The target is the prephenate dehydratase domain of the bifunctional chorismate mutase/prephenate dehydratase from Buchnera aphidicola subsp. Schizaphis graminum.

Target sequence: SFSFLGPKGSYSHIAASQYAEQNFKTCIENACLSFNEVIQSVENNQTDYAVLPIENSCSGFINEIFDILKKTNLFIIGEINISINHCLLAIKKIELNKIKAVYSHPQPFQQCSYFIKKFPNWKIQYTNSTADAMKKIVKYNITTNAALGSELGSKIYGLKVLYKNLANKKKNITRFILLSR

Starting binder, a nanobody: QVQLVESGGGLVQAGGSLRLSCAASGFTISNYSSGWYRQAPGKQRELVAAIFRGGSTLYADFVKGRFTISRGNAKNTVYLQMNSLSVEDTAVYYCATFGSSAPSSSSRDYWGQGTQVTVSS

Numbering is sequential along each chain, without an antibody scheme. At the site, target His105, Pro106, Gln107, Gln110 and Tyr126 form a patch covered by binder Leu47, Phe52, Leu58 and Phe98, while target Ser59 and Glu64 offer hydrogen bonds. Every structure and binding verdict here comes from prediction, not measurement. Each mutant is built on the running best, initially the starting nanobody, and compared with it.

Problem: Only improvements are worth keeping. Does Arg53Tyr+Ser104Trp+Ser105Tyr qualify? In CDR2, Arg53 hydrogen-bonds to the backbone of target Ser59. In CDR3, Ser104 has no steady partner and Ser105 grazes target Tyr11.

Solution: It doesn't; predicted binding goes down. No reliable pose emerges, so the loss cannot be assigned to any one change.

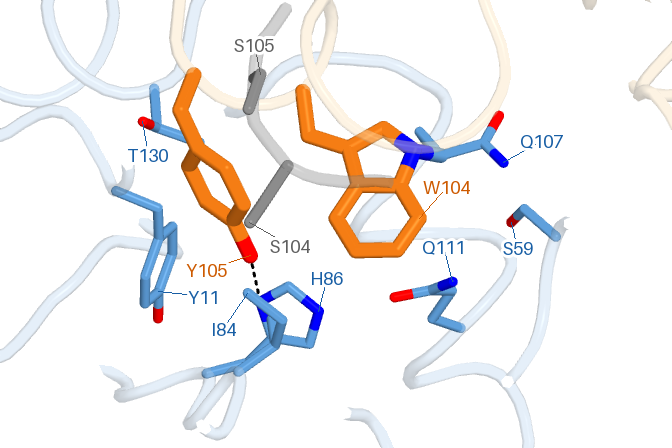
Ser104Trp+Ser105Tyr near target Tyr11 and His86, with old side chains gray, new ones orange and target residues blue. Throughout, dashed lines are the polar contacts of just the one model drawn; the description keeps to bonds found in a majority of the models.

Problem: Consider Ser107Gln, at a CDR3 serine that brushes target Leu5 and Gly6. Does it raise, lower or preserve binding?

Solution: It lowers predicted binding. Glutamine needs more room, but its placement is too uncertain to explain the result.

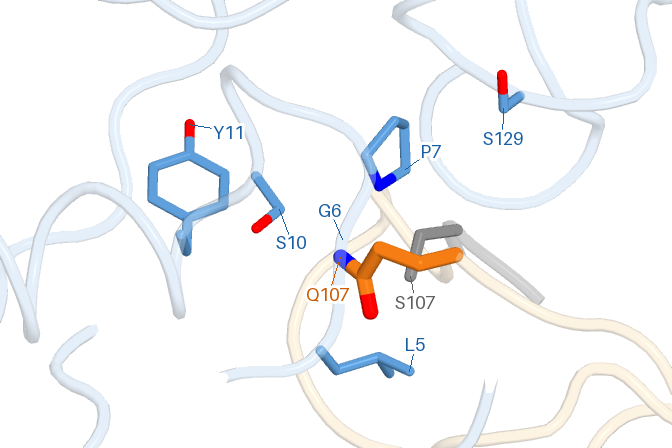
Ser107Gln with target Leu5, Gly6 and Pro7.

Problem: Would Asn31Arg+Ser56Leu+Phe98Trp hurt the binder's grip? Asn31 in CDR1 grazes target Asn63, Ser56 in CDR2 hydrogen-bonds to target Gln110, and Phe98 in CDR3 covers target His105, Pro106 and Gln107.

Solution: No, binding is expected to hold steady. Leucine cannot make the serine's side-chain bond, but the unresolved pose hides any compensation.

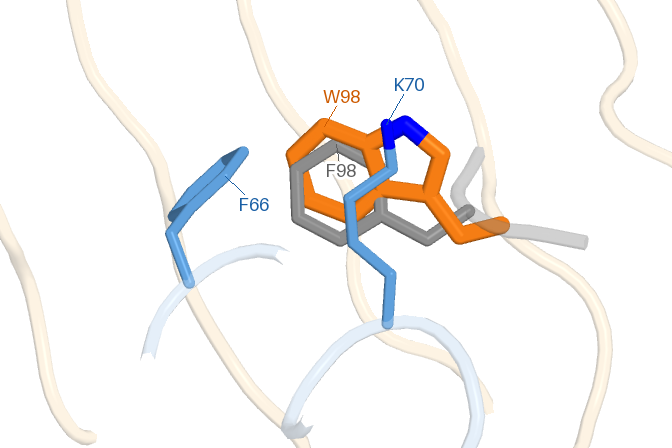
Phe98Trp with target Phe66 and Lys70, the old binder overlaid on the new pose.

Problem: What's the verdict on Ser101Asp+Ser104Asp+Ser107Glu? Of these CDR3 serines, Ser101 rests against target Ile62, Ser104 is free, and Ser107 skims target Leu5 and Gly6.

Solution: Neutral, with computed binding unchanged. The binder shifts, Asp101 meets target Ser59, and Asp104 and Glu107 hydrogen-bond to target Thr130. Lost bonds to target Glu64 and Ser59 may cancel those gains.

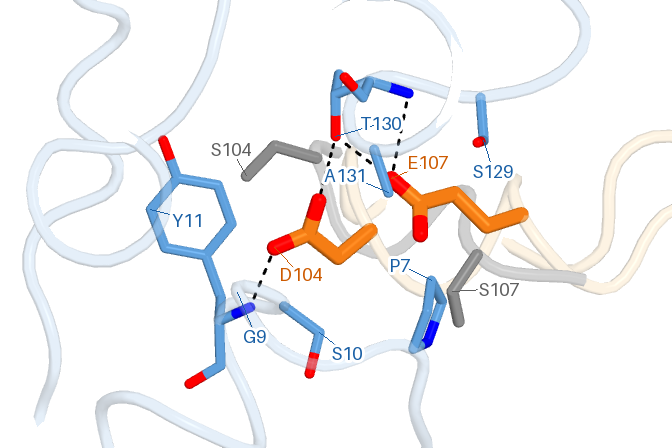
Ser104Asp+Ser107Glu with target Ser10, Tyr11 and Thr130.

Problem: Does Ser104Asp+Ser107Glu+Asp109Phe qualify as an improvement? The serines make little contact, while Asp109 in CDR3 hydrogen-bonds to target His105.

Solution: It doesn't; modelled binding falls, with no dependable pose. The previous mutant tolerates both acids, which casts suspicion on losing Asp109's bond.

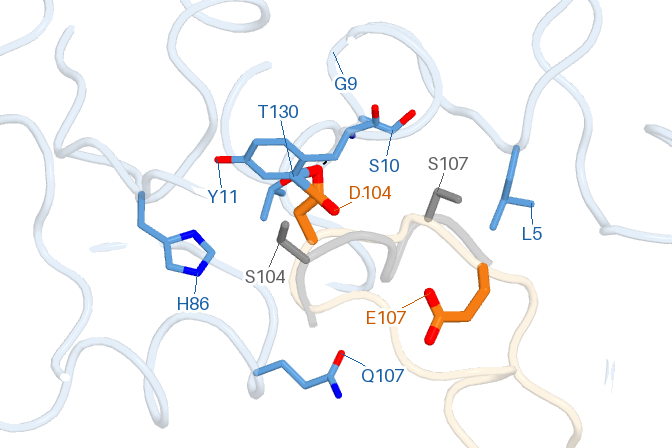
Ser104Asp+Ser107Glu with target Tyr11, His86 and Thr130.

Problem: Consider Pro103Gln. This CDR3 proline lightly touches target Gln107, Gln111 and Asn172. Does binding rise, fall or hold?

Solution: Predicted binding probably falls. The new contacts are unclear and offer no explanation.

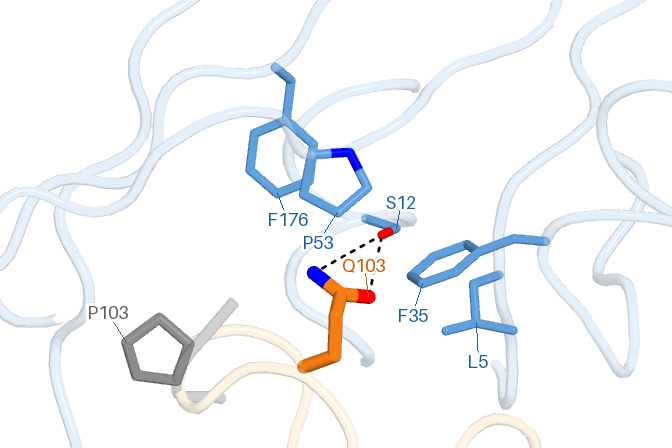
Pro103Gln with target Ser12, Phe35 and Pro53, the old binder overlaid on the new pose.

Problem: Would Ser104Glu+Ser107Glu+Asp109Phe loosen the grip? It replaces two largely idle serines and the aspartate bonded to target His105.

Solution: Yes, it is predicted to weaken binding. The pose is uncertain, but both mutants carrying Asp109Phe fare worse whichever acid occupies position 104, again suggesting that phenylalanine is a poor substitute.

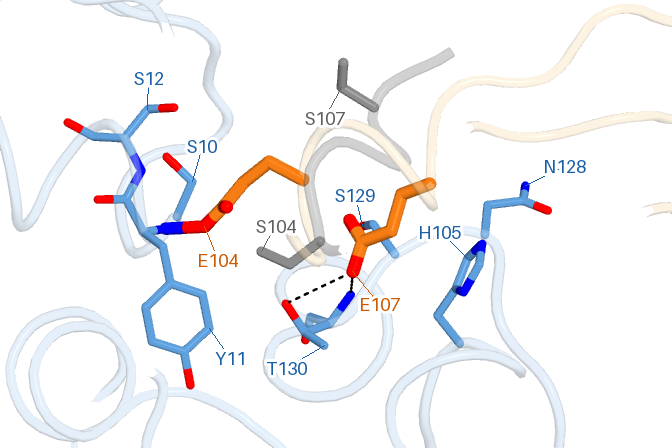
Ser104Glu+Ser107Glu with target Tyr11 and Thr130, the old binder overlaid on the new pose.

Problem: What's the verdict on Ser106His, at a CDR3 position with no lasting target contact?

Solution: Neutral; expected binding is about the same. The histidine cannot be placed reliably, and the starting nanobody remains the running best.

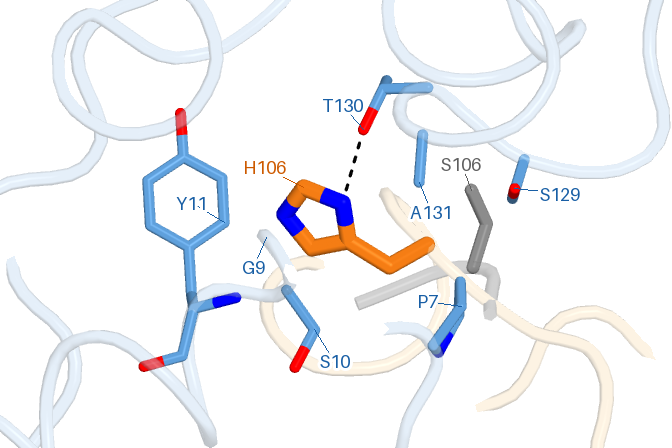
Ser106His with target Pro7, Tyr11 and Ser129.

Problem: Does Ser33Asp earn a place? This CDR1 serine only just reaches target Gln107.

Solution: It does; predicted binding goes up, making this the running best. Asp33 hydrogen-bonds to target Gln107. A carboxylate is a good acceptor for a glutamine amide, which likely outweighs the contacts lost with target Ser59 and Phe35.

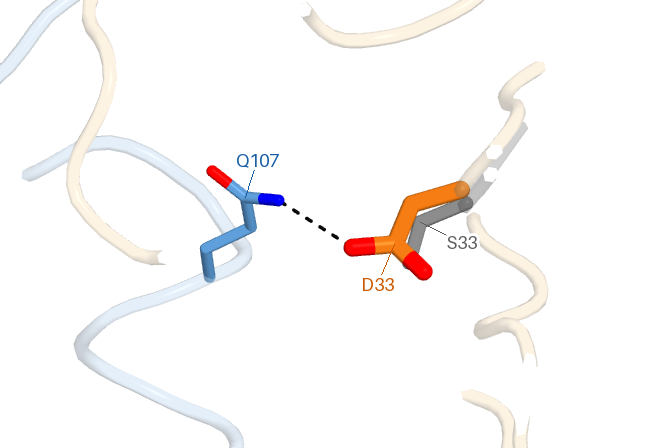
Ser33Asp with target Gln107.

Problem: Consider Asn31Arg+Asp33Ser+Ser107Thr. Asn31 grazes target Asn63, Asp33 bonds to target Gln107, and Ser107 brushes target Gly6. Is binding raised, lowered or preserved?

Solution: Lowered, in the prediction. Arg31 and Thr107 bond to the backbones of target Phe61 and Leu33, respectively, but Ser33 scarcely reaches target Gln107. The new bonds apparently cannot replace the aspartate's, and Asp33 stays.

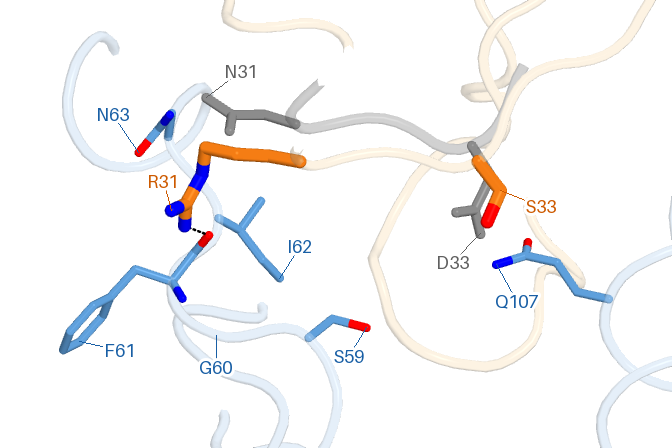
Asn31Arg+Asp33Ser with target Phe61, Asn63 and Gln107.

Problem: Would Gly99Pro+Ser101Glu+Arg108Pro in CDR3 hurt the grip? Gly99 skims target Gln107, Ser101 now lies against target Pro53, and Arg108 has no steady partner.

Solution: No, modelled binding holds. In a shifted pose, the Pro99 backbone bonds to target Gln107 and Glu101 to target Ser12, while Pro108 stays free. Phe98 leaves target Pro106 and Gln107, plausibly offsetting the gains.

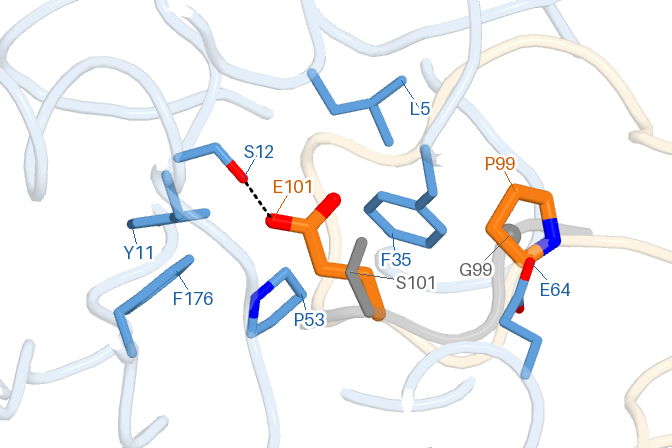
Gly99Pro+Ser101Glu with target Ser12, Pro53 and Glu64.

Problem: What's the verdict on Gly99Ser+Ser101Tyr+Pro103Ala? Gly99 grazes target Gln107, while Ser101 and Pro103 rest against target Pro53 and Gln111, respectively.

Solution: Favourable: predicted binding improves slightly, and all three changes join the running best. The Ser99 backbone bonds to target Gln107, while Tyr101 and Ala103 have no steady contacts. That bond may help, although Pro99 makes it too without a net gain.

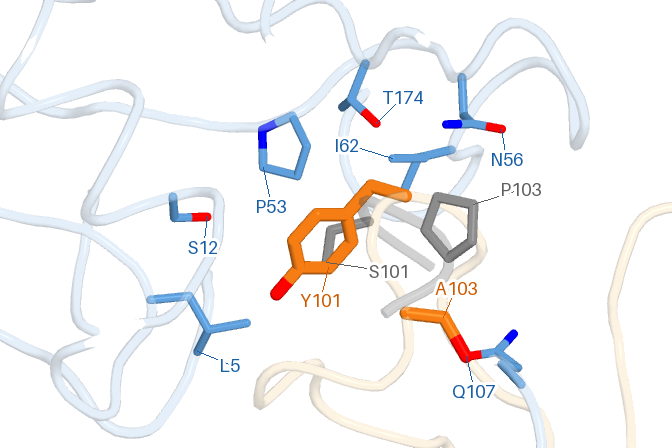
Ser101Tyr+Pro103Ala with target Pro53, Ile62 and Gln107.

Problem: Does Phe52Asn+Ser104Glu+Ser106Pro make the cut? Phe52 in CDR2 covers target Pro106, Gln107 and Gln110. Ser104 is free, and Ser106 brushes target Gly6, Pro7 and Ser129.

Solution: It doesn't; computed binding drops. Glu104 bonds to target Ser12 and binder Pro106 meets target Asn128, but Asn52 is disengaged, and both Leu47 and Leu58 slip off target Pro106. The aromatic ring likely holds the binder in position.

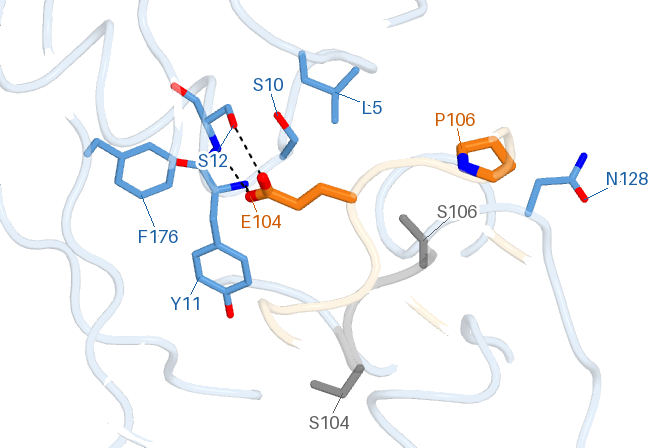
Ser104Glu+Ser106Pro with target Ser12 and Asn128, the old binder overlaid on the new pose.

Problem: Consider Tyr32Ser+Leu58Lys+Tyr110Arg. Tyr32 in CDR1 grazes target Glu64, Leu58 in CDR2 lies against target Pro106 and Tyr126, and Tyr110 in CDR3 is now free. Does binding rise, fall or hold?

Solution: Predicted binding holds, so nothing is carried forward. Ser32 lacks a partner, Lys58 lies along target Phe109, Gln110 and Tyr126, and Arg110 forms a salt bridge with target Glu64. Lysine's long hydrocarbon stem may stand in for leucine, while the bridge may only repay the cost of shedding water.

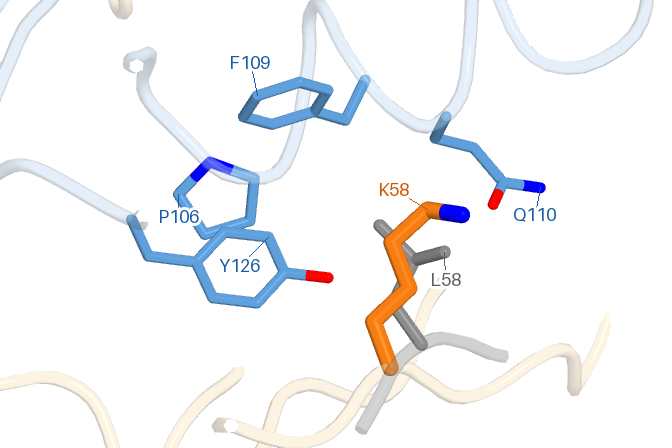
Leu58Lys with target Pro106, Phe109, Gln110 and Tyr126.

Problem: Would Phe52Ser+Leu58Phe+Ser100Thr hurt the grip? Phe52 and Leu58 share the patch around target Pro106, and Ser100 in CDR3 skims target Ile62 and Gln107.

Solution: Yes, predicted binding is far weaker. The binder shifts, taking Phe58 to target Ser113 and Lys117 and bonding Thr100 to target Gln111. Ser52 loses contact, and Asp33 gives up target Gln107. Both mutants lacking Phe52 slide and fare worse, implicating the ring, though neither isolates it.

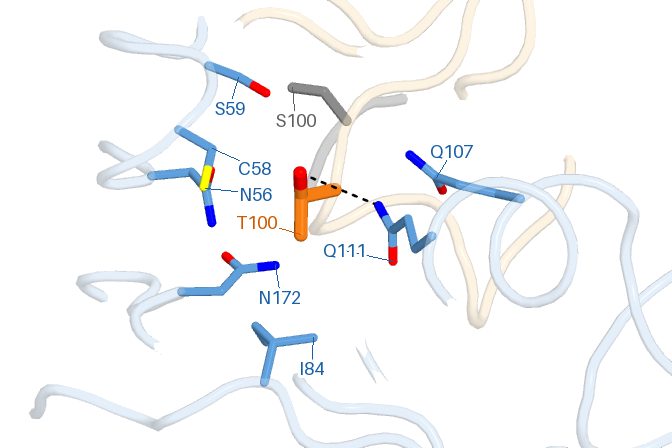
Ser100Thr with target Asn56, Ile84 and Gln111.

Problem: What's the verdict on Ala102His? This CDR3 alanine lightly touches target Tyr11, Ile84 and Thr174.

Solution: Neutral, with modelled binding unchanged, so Ala102 stays. His102 bonds to target His86 and leans on target Pro108, but the pose shifts and Leu58 leaves target Tyr126, perhaps an even trade.

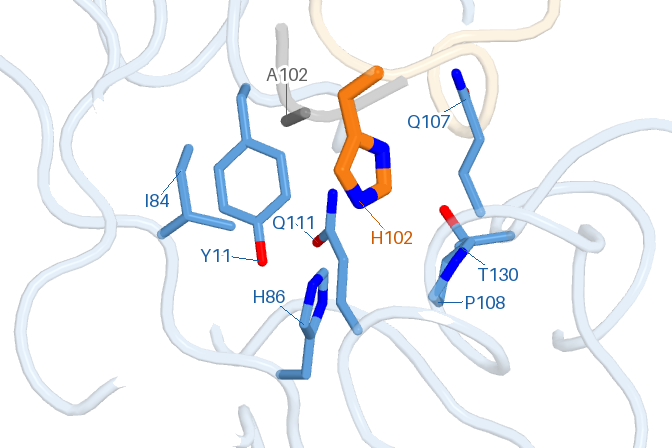
Ala102His with target His86 and Pro108.

Problem: Does Ile29Val+Gly54Asp+Ser104Asp qualify as an improvement? The old residues, in CDR1, CDR2 and CDR3 respectively, all lack steady target contacts.

Solution: It qualifies; predicted binding goes up, and this becomes the running best. Asp54 hydrogen-bonds to target Gln110, Asp104 rests against target Tyr11, and Val29 stays free. Another aspartate paired with a glutamine is a plausible cause, but the three changes share the credit.

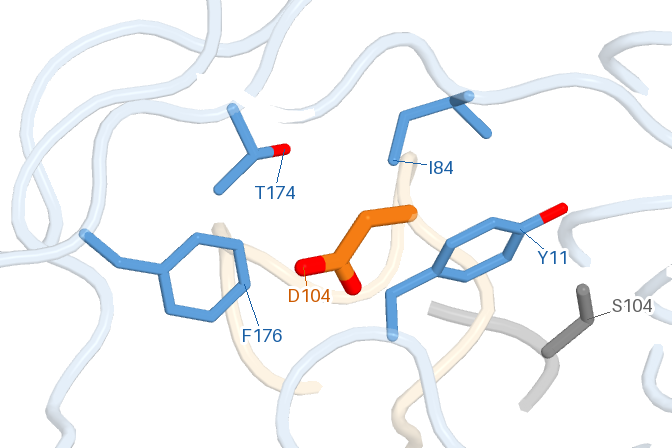
Ser104Asp with target Tyr11 and Ile84, the old binder overlaid on the new pose.

The overall best is Ile29Val+Ser33Asp+Gly54Asp+Gly99Ser+Ser101Tyr+Pro103Ala+Ser104Asp. It is predicted to bind far better than the start, with moderate confidence in its interface.

Final sequence: QVQLVESGGGLVQAGGSLRLSCAASGFTVSNYDSGWYRQAPGKQRELVAAIFRDGSTLYADFVKGRFTISRGNAKNTVYLQMNSLSVEDTAVYYCATFSSYAADSSSRDYWGQGTQVTVSS

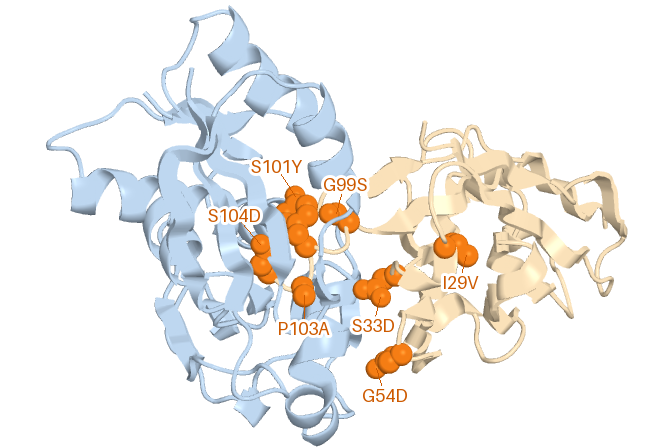
The final complex, with the target pale blue, the binder pale orange and side chains that differ from the start as orange spheres.

The predictions favour a hydrophobic cover around target Pro106, edged with hydrogen bonds. Binder Phe52 and Phe98 supply aromatic rings, while framework Leu47 and CDR2 Leu58 extend the cover to target Tyr126. Target glutamines suit short polar partners: binder Asp33 for Gln107, the only gain traced to a single change, and binder Asp54 and Ser56 for Gln110. In the final model, binder Tyr101 also settles among target Leu5, Phe35, Pro53 and Ile62, and binder Asp104 meets target Tyr11, though neither change is tested alone.

On the binder, the predictions argue against small polar residues at 52, glutamine at 107, phenylalanine at 109 and probably glutamine at 103, with the evidence at 52 and 109 coming only from combined changes. They favour adding polar contacts while keeping the central cover in place, since extra hydrogen bonds that come with a shifted pose bring no gain here.